The starting design was a 73-residue minibinder directed at cytochrome c from Hyphomicrobiales. All structures and outcomes described here came from computation, and none was measured in the laboratory.

Target sequence: MNFTKTVAAAAIILATAAGAFAHSGAKGVVKERMELMKDIARQMKIVGGMVKGEAQFDAGAMSRAALAIASHADEIPQYFPEGSLEAPSEALPVIWKDWDTFLELTDDFQEKAIALSKSAASATDVAAIRPQFLELGKTCSTCHREFRKAD

Starting design: NEEVRNQVKLLIVEFKRAMKKRANRNGRRDRTPPAEPYTEEEEAAVIAFLKAFAAERGVTYTEEELAEIFDAV

Computed backbone of the complex, before any changes:
Amino acid sequence: MNFTKTVAAAAIILATAAGAFAHSGAKGVVKERMELMKDIARQMKIVGGMVKGEAQFDAGAMSRAALAIASHADEIPQYFPEGSLEAPSEALPVIWKDWDTFLELTDDFQEKAIALSKSAASATDVAAIRPQFLELGKTCSTCHREFRKAD
Amino acid sequence: NEEVRNQVKLLIVEFKRAMKKRANRNGRRDRTPPAEPYTEEEEAAVIAFLKAFAAERGVTYTEEELAEIFDAV
Repeated sequence: MNFTKTVAAAAIILATAAGAFAHSGAKGVVKERMELMKDIARQMKIVGGMVKGEAQFDAGAMSRAALAIASHADEIPQYFPEGSLEAPSEALPVIWKDWDTFLELTDDFQEKAIALSKSAASATDVAAIRPQFLELGKTCSTCHREFRKAD
Repeated sequence: NEEVRNQVKLLIVEFKRAMKKRANRNGRRDRTPPAEPYTEEEEAAVIAFLKAFAAERGVTYTEEELAEIFDAV
């Protein structure tokens, strides 16, 4: 298996690194959504570590991490009130122009996280789960390319 | 039992997702959907169902415990 084909996992890791903002200047809803994305990234790292063989596969732990992601995904839209672009936000104003697309991507992200949680609960081998994790990670990349500042 | 707790949480997430979709059909142009797109009666019905679901699997939850789980997910 070509583990390095996990472009989505790399994109997720890059997003989490970009989200590692110890900026005390973030306030209000911008601070809250940055913390939400950090929490999502932490859970994605737990799943990704098992997928990459960096941690031993633990079906229960993977299922719980994916469930946490699904719960966080449900919260995403409420953290993007129109015009919430104050520094240090990296969100693009096009979010509110293309709000339906933004919602569809967050919905797809949650759907995939739910599916991963269910699949992981009954999996005996991480190989069976790897494709679902890659698809979940592609959703992260798609949203960030469309709606977040480059860099 | 961690497995049953995780199954309960999954059912809650799926319920909240379904209710959000119902609410979106009624107020799609709303940039901020309602915080709770379900009634207290609907929530109580789900909690009663989850209590029975867990009991069938050997886990007894109080309604208070299930309400706490419901709010956390």

The binder laid its first helix across a helical face of the target. Binder E2 formed a salt bridge with target R64, and binder N6 hydrogen-bonded to target S63. Further along, binder K9, L10, V13 and E14 covered a nonpolar patch formed by target L67 and I114, with E14 also pairing with target K118. The helix then turned basic, and its R17, K20 and K21 met the target's acidic D107 and D74. In the following loop, binder R28 paired with target D100, while binder R31 reached target E82, W96 and W99.

Each round applied one or more swaps to the best design so far, called the parent sequence, and was judged against it.

## Round 1: E14T+K21Y+R28L+V73R

The combination E14T+K21Y+R28L+V73R was a much poorer predicted binder and could not be placed reliably on the target. Binder E14, K21 and R28 had formed salt bridges with target K118, D107 and D100, respectively, whereas binder V73 only grazed target S71. Removing those charges was a plausible cause, although no single swap could be blamed.

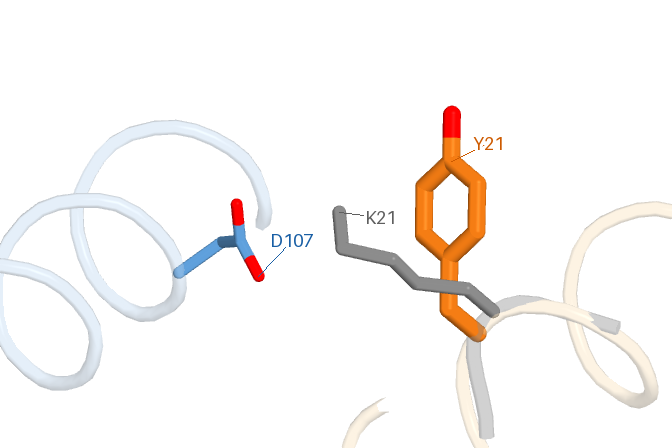
Binder K21Y near target D107, with the variant laid onto the earlier pose, the old side chain in gray, the new one in orange and the target's residues in blue. Dashes in these pictures mark polar contacts in a single prediction; some don't hold up in repeat predictions, and the text doesn't count them.

## Round 2: R31N

R31N left predicted binding about the same, and the parent sequence was kept. The loop arginine had paired with target E82, hydrogen-bonded to the backbone of target W96 and rested against W96 and W99. In a shifted pose, asparagine bonded to the backbone of target F80 and packed against P81 and W99, while binder E2 lost its packing on target R64. The E82 salt bridge therefore appeared replaceable.

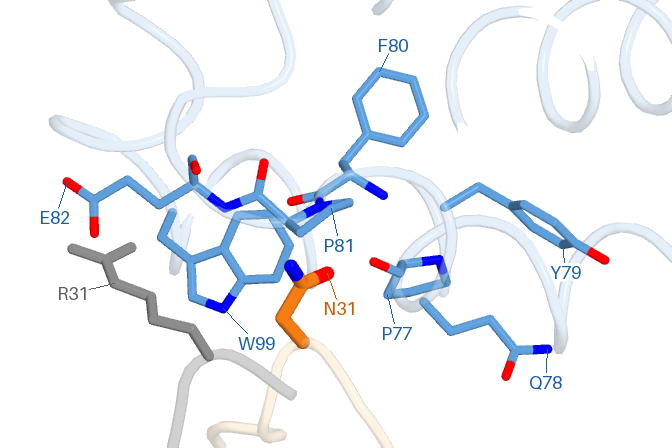
Binder R31N with target P77, Q78, Y79, F80, P81, E82 and W99.

## Round 3: K9F+K20S+R31Q+V73K

K9F+K20S+R31Q+V73K gave a poorer predicted binder with no dependable pose. Binder K9 had lain against target L67, binder R31 had engaged the tryptophans, and the terminal V73 had hardly participated. Serine at binder position 20 could not reproduce the lysine's salt bridge to target D74, which may have mattered, but its effect was not separated from the others.

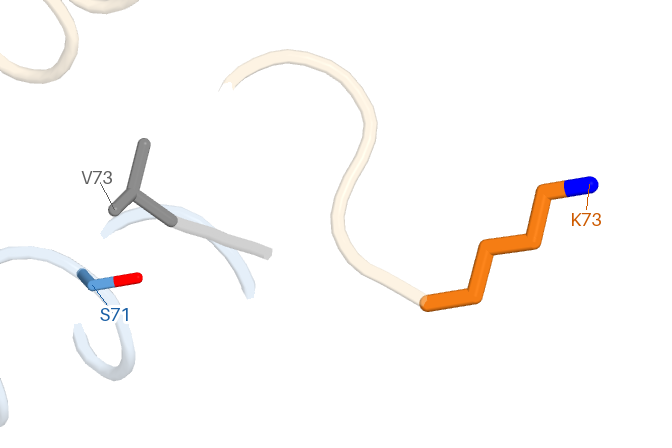
Binder V73K near target S71, with the variant laid onto the earlier pose.

## Round 4: K21L

With K21L alone, the design became a much poorer predicted binder, and its position on the target was uncertain. The binder lysine had formed a salt bridge with target D107, for which leucine offered neither a charge nor a hydrogen-bond donor. This suggested that the pairing was important, and that its loss might have been enough to explain round 1.

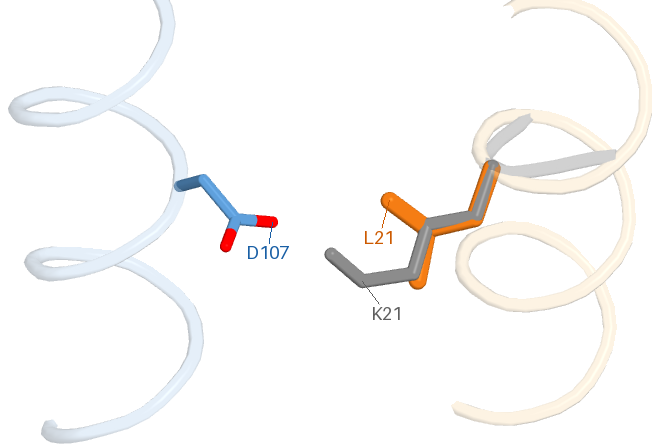
Binder K21L near target D107, with the variant laid onto the earlier pose.

## Round 5: E14S

E14S produced a comparable predicted binder and was not retained. Glutamate had packed against target I114 and paired with target K118, whereas the short serine only brushed them. Binder R17 meanwhile gained a salt bridge to target E111. The link to K118 seemed dispensable, though the new pairing may have offset its loss.

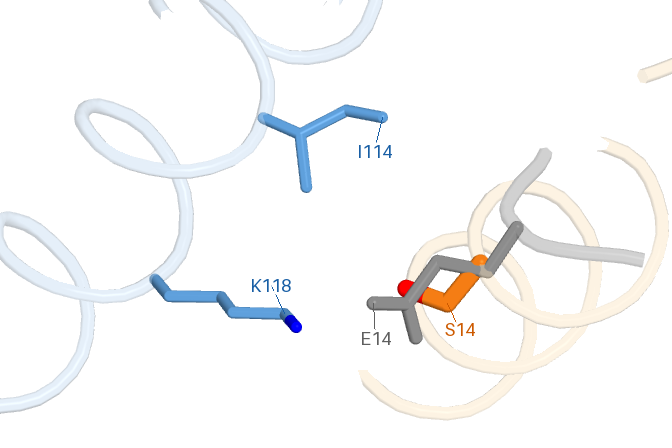
Binder E14S with target I114 and K118.

## Round 6: L10Y

A much poorer predicted binder resulted from L10Y, and no convincing complex emerged. The binder leucine, in the first helix, had nestled against target L67 and K118. Tyrosine's larger, rigid ring and polar hydroxyl probably did not fit this space between the target's helices.

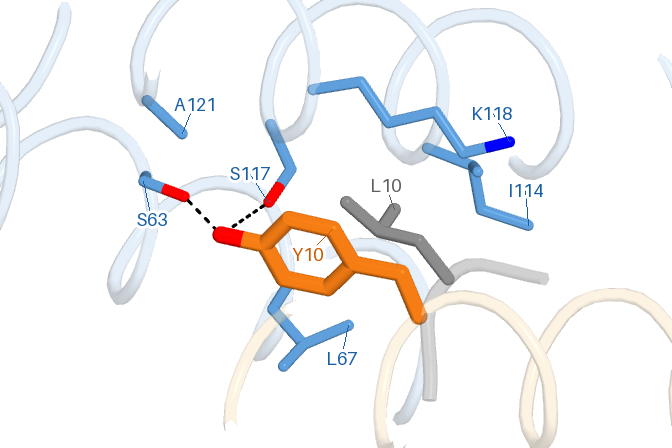
Binder L10Y with target S63, L67, I114, S117, K118 and A121.

## Round 7: K20R

K20R made a much better predicted binder and became the parent sequence. Arginine preserved the lysine's salt bridge to target D74. Elsewhere, binder V13 gained packing against target A70 and S71, and binder K21 against target D107, although binder R17 gave up hydrogen bonds to target Q110 and the D107 backbone. The longer side chain, with its broad guanidinium group, may have met the acidic surface in a way that seated the helix more snugly.

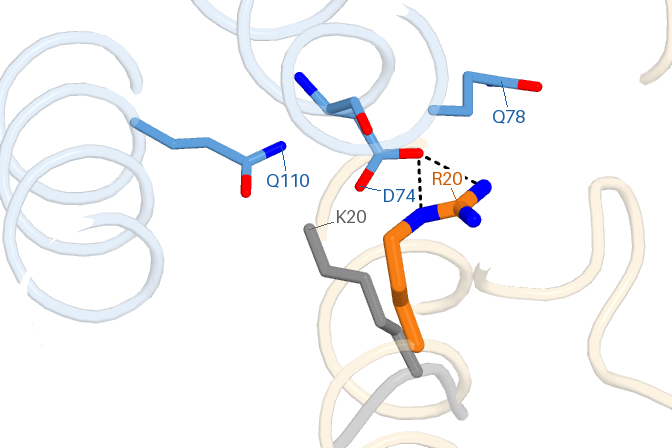
Binder K20R with target D74, Q78 and Q110.

## Round 8: N6H

N6H yielded a better predicted binder and was carried forward. Near the start of the binder helix, histidine kept the asparagine's hydrogen bond to target S63, added one to target S117, and packed against target S63, R64 and L67. An imidazole ring can both donate and accept hydrogen bonds while presenting a flat face, which seemed to suit this partly polar edge of the site.

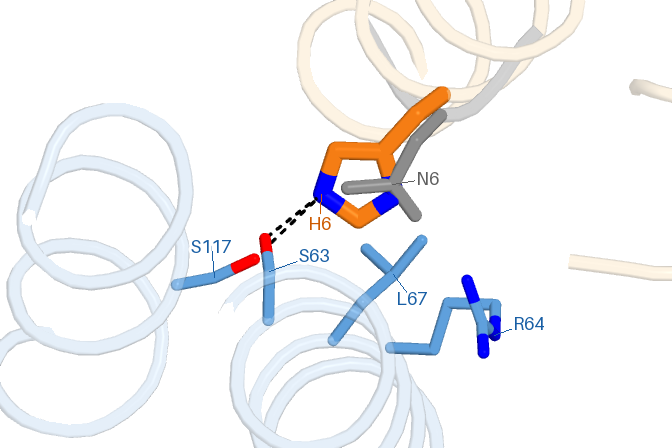
Binder N6H with target S63, R64, L67 and S117.

## Round 9: N24L

After N24L, the design was neither a better nor a poorer predicted binder, so the parent sequence stood. Both side chains, at the end of the first helix, packed against target L103, but the pose shifted. Binder R29 gained a backbone hydrogen bond to target W99, and binder T32 settled against target P77 and Q78. In exchange, binder R20 lost its bond to the target D74 backbone, and binder R31 its polar links to target E82 and W96. These changes apparently cancelled.

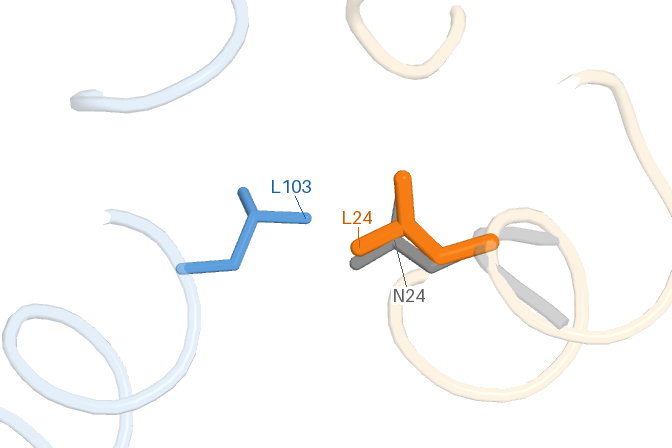
Binder N24L beside target L103, with the old binder laid onto the new pose.

## Round 10: E14Y

E14Y turned the parent sequence into a much poorer predicted binder. Tyrosine still packed against target I114 and replaced the salt bridge to K118 with a hydrogen bond. Although binder R17 regained its bond to target Q110, packing was lost between binder L10 and target L67, V13 and target A70, and R17 and target E111. Since serine had been tolerated here, the ring's bulk was a likelier cause than the missing charge.

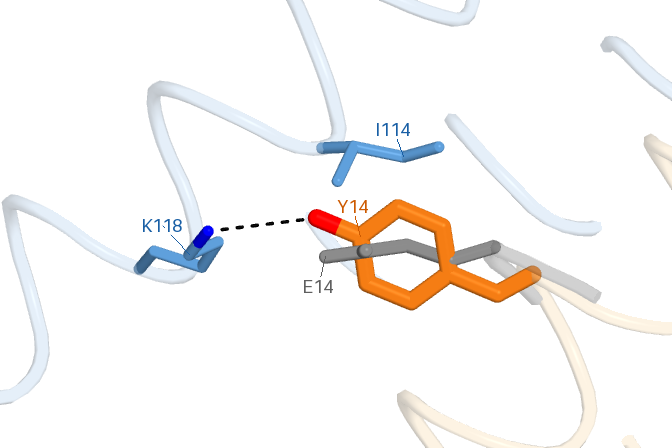
Binder E14Y with target I114 and K118.

## Round 11: E14L+R31P+T32P+A45G

E14L+R31P+T32P+A45G gave a better predicted binder, and all four swaps entered the parent sequence. Binder L14 kept the packing on target I114 without the K118 salt bridge. Binder P31 gave up the arginine's polar links and lay against target W96 and W99, while P32 packed against target Q78 and P81, where threonine had only skimmed P81. Position 45, in the binder's second helix, made no lasting contact before or after.

Binder R17 now hydrogen-bonded to target Q110 and the D107 backbone, whereas binder H6, K9 and V13 lost contacts with target S117, L67 and A70, respectively. Prolines restrict a backbone and stack well on aromatic rings, so a stiffer, better-fitting loop was one possible explanation, but no swap could be credited individually.

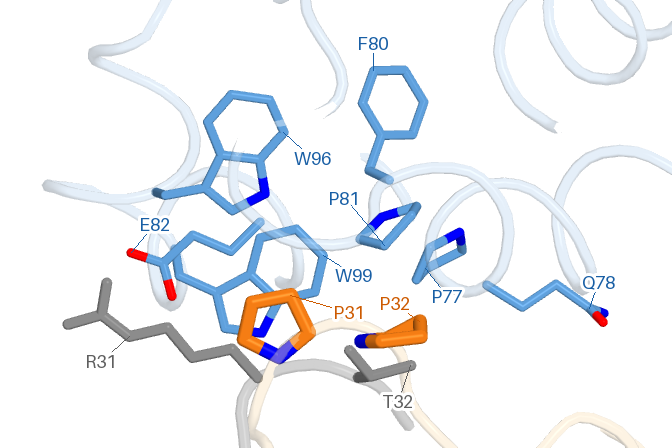
Binder R31P+T32P with target P77, Q78, F80, P81, E82, W96 and W99.

## Round 12: D30S

Predicted binding was essentially unchanged by D30S, which was not adopted. Aspartate and serine alike made only glancing contact with target W99 from the binder loop, and binder R17 gained packing against target E111. This peripheral position seemed to have little need of its charge.

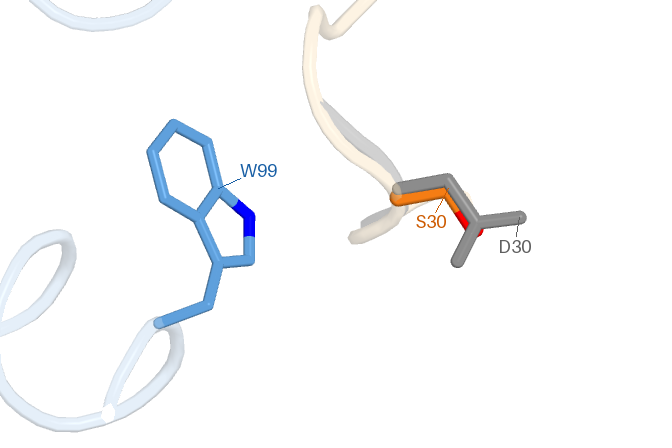
Binder D30S beside target W99.

## Round 13: K9Y+K16R+P33L+V73Y

The variant carrying K9Y+K16R+P33L+V73Y was a much poorer predicted binder. Binder Y9 and Y73 packed against target L67 and S71, which their predecessors had only grazed, and binder position 16 remained at the fringe of target D74. In the loop, L33 kept the proline's contact with target P77 but exchanged Q78 for L103. Binder H6 lost its packing on target R64, and binder R20 lost the links it had by then formed to target D107 and Q110. New peripheral packing apparently did not compensate for these losses, though the responsible swap remained unknown.

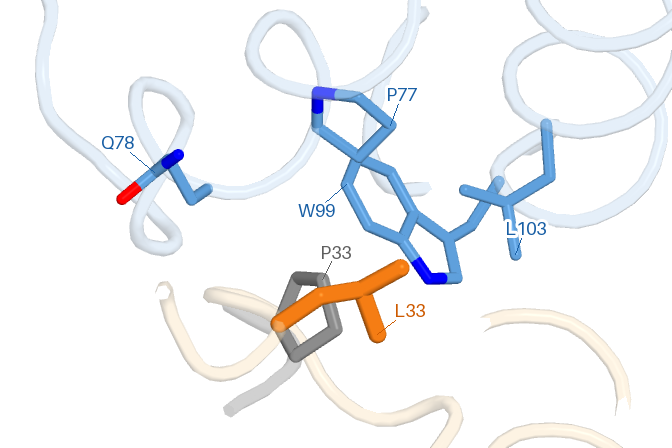
Binder P33L with target P77, Q78, W99 and L103.

## Round 14: H6R+V13M+R29Q+P31V

H6R+V13M+R29Q+P31V led to a much poorer predicted binder whose placement was unresolved. Every replaced binder residue had been engaged: H6 around target S63, V13 against target L67, S71 and I114, R29 with target W99, D100 and L103, and P31 on the tryptophans. Longer side chains may have crowded the helix interface, or valine may have loosened the loop, but these possibilities could not be distinguished.

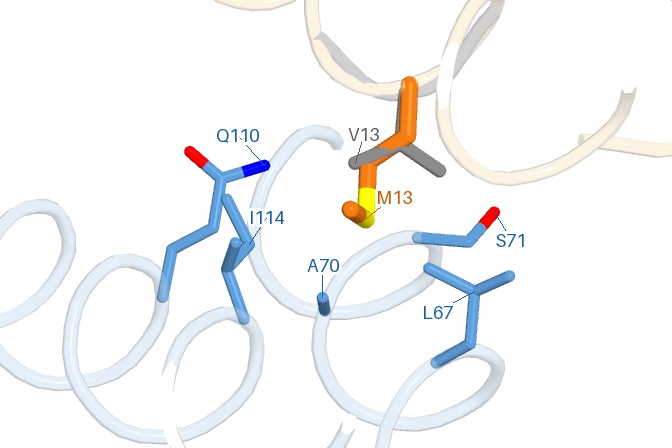
Binder V13M near target L67, A70, S71, Q110 and I114, with the variant laid onto the earlier pose.

## Round 15: N24L

Applied to the current parent sequence, N24L gave a better predicted binder and was kept. Asparagine now had no steady target contact, and leucine only just reached target L103. Binder P33 gained packing against target W99, while binder R17 lost its bond to the target D107 backbone. These small changes did not clearly explain the gain. The contrast with round 9 suggested that the swap's value depended on the changes made since, perhaps those in the neighboring loop.

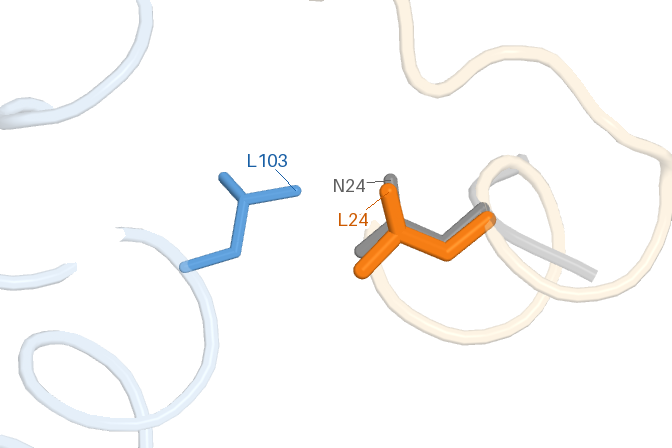
Binder N24L beside target L103.

## Round 16: K16N+R20E+K21N+E64K

From K16N+R20E+K21N+E64K came a much poorer predicted binder that lacked a trustworthy pose. Binder K16 had been marginal, and binder E64, in the third helix, had no steady contact. Binder R20, however, had engaged target D74, D107 and Q110, and binder K21 had paired with D107. Putting glutamate opposite these aspartates while neutralizing the adjacent lysine probably replaced attraction with repulsion, in keeping with round 4, although the swaps were not separated.

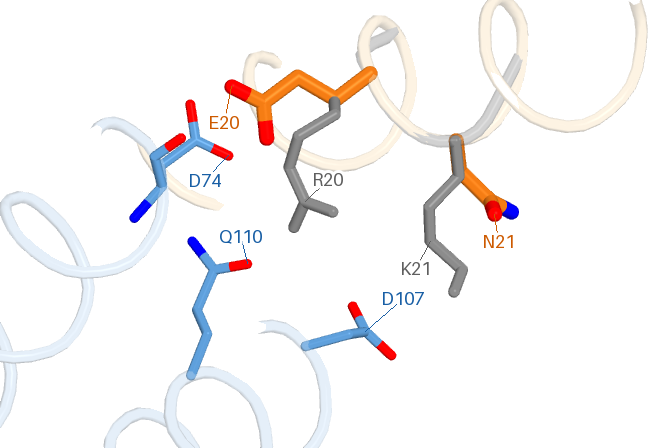
Binder R20E+K21N near target D74, D107 and Q110, with the variant laid onto the earlier pose.

## Round 17: R29N

R29N was an equivalent predicted binder, leaving the parent sequence in place. The binder loop lost its salt bridge to target D100 but kept its backbone hydrogen bond to target W99, which did not require arginine. The salt bridge thus appeared to contribute little.

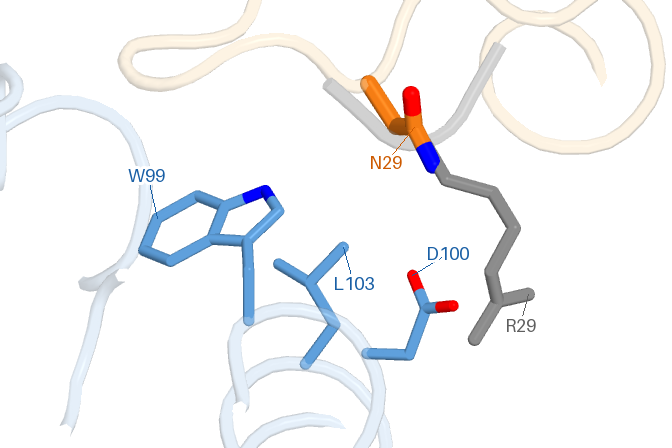
Binder R29N with target W99, D100 and L103.

## Round 18: V13E

Introducing V13E gave a much poorer predicted binder, with no reliable arrangement on the target. The binder valine had sat against target L67, S71 and I114. Glutamate would have brought a charge into this largely nonpolar patch, where the cost of shedding its water probably went unrepaid.

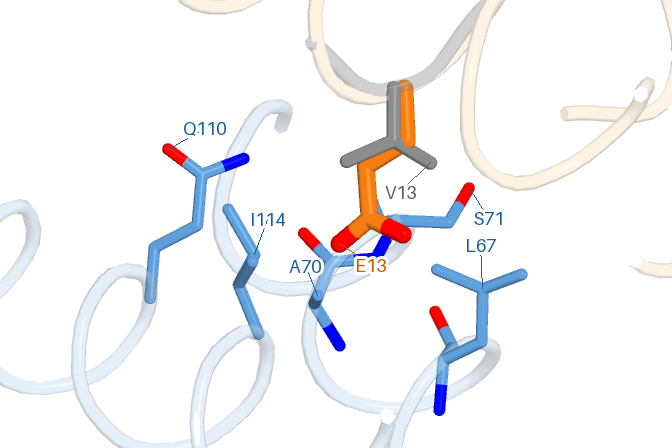
Binder V13E near target L67, A70, S71, Q110 and I114, with the variant laid onto the earlier pose.

## The final design and the target's preferences

The best design overall was the parent sequence from round 15, carrying N6H+E14L+K20R+N24L+R31P+T32P+A45G. It was a much better predicted binder than the start, and its interface was modelled with confidence.

Final design: NEEVRHQVKLLIVLFKRAMRKRALRNGRRDPPPPAEPYTEEEEAGVIAFLKAFAAERGVTYTEEELAEIFDAV

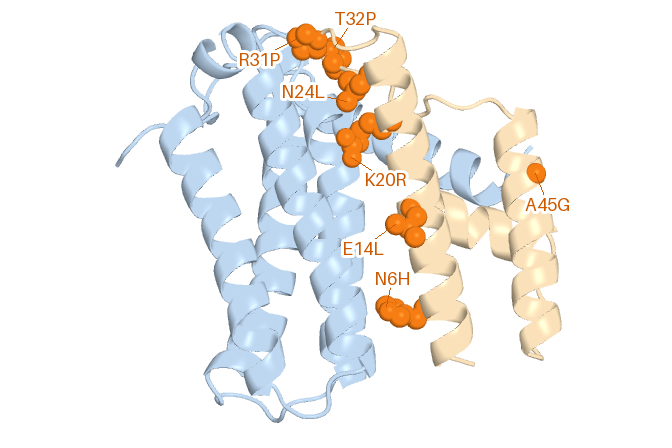
The whole final complex, with the target in pale blue, the binder in pale orange and the side chains that differ from the start as orange spheres.

The predictions favored a helix that was nonpolar along one stretch and basic along the next. Aliphatic binder residues L10, V13 and L14 covered target L67 and I114, with H6 supplying a ring and a hydrogen bond beside target S63. Binder R17, R20 and K21 converged on target D107, and R20 also reached D74 and Q110. Arginine in place of lysine at position 20 gave the largest predicted gain.

Beyond the helix, the favored design had leucine at position 24, helpful only in the later background, and prolines at 31 to 33 against target P77, Q78, P81, W96 and W99, although the prolines were never tested singly. Salt bridges to target K118, E82 and D100 could each be given up with little predicted cost. The changes to avoid, according to the predictions, were a bulky tyrosine at binder position 10 or 14, an acidic side chain at 13, and loss of the positive charge at 21 and probably at 20.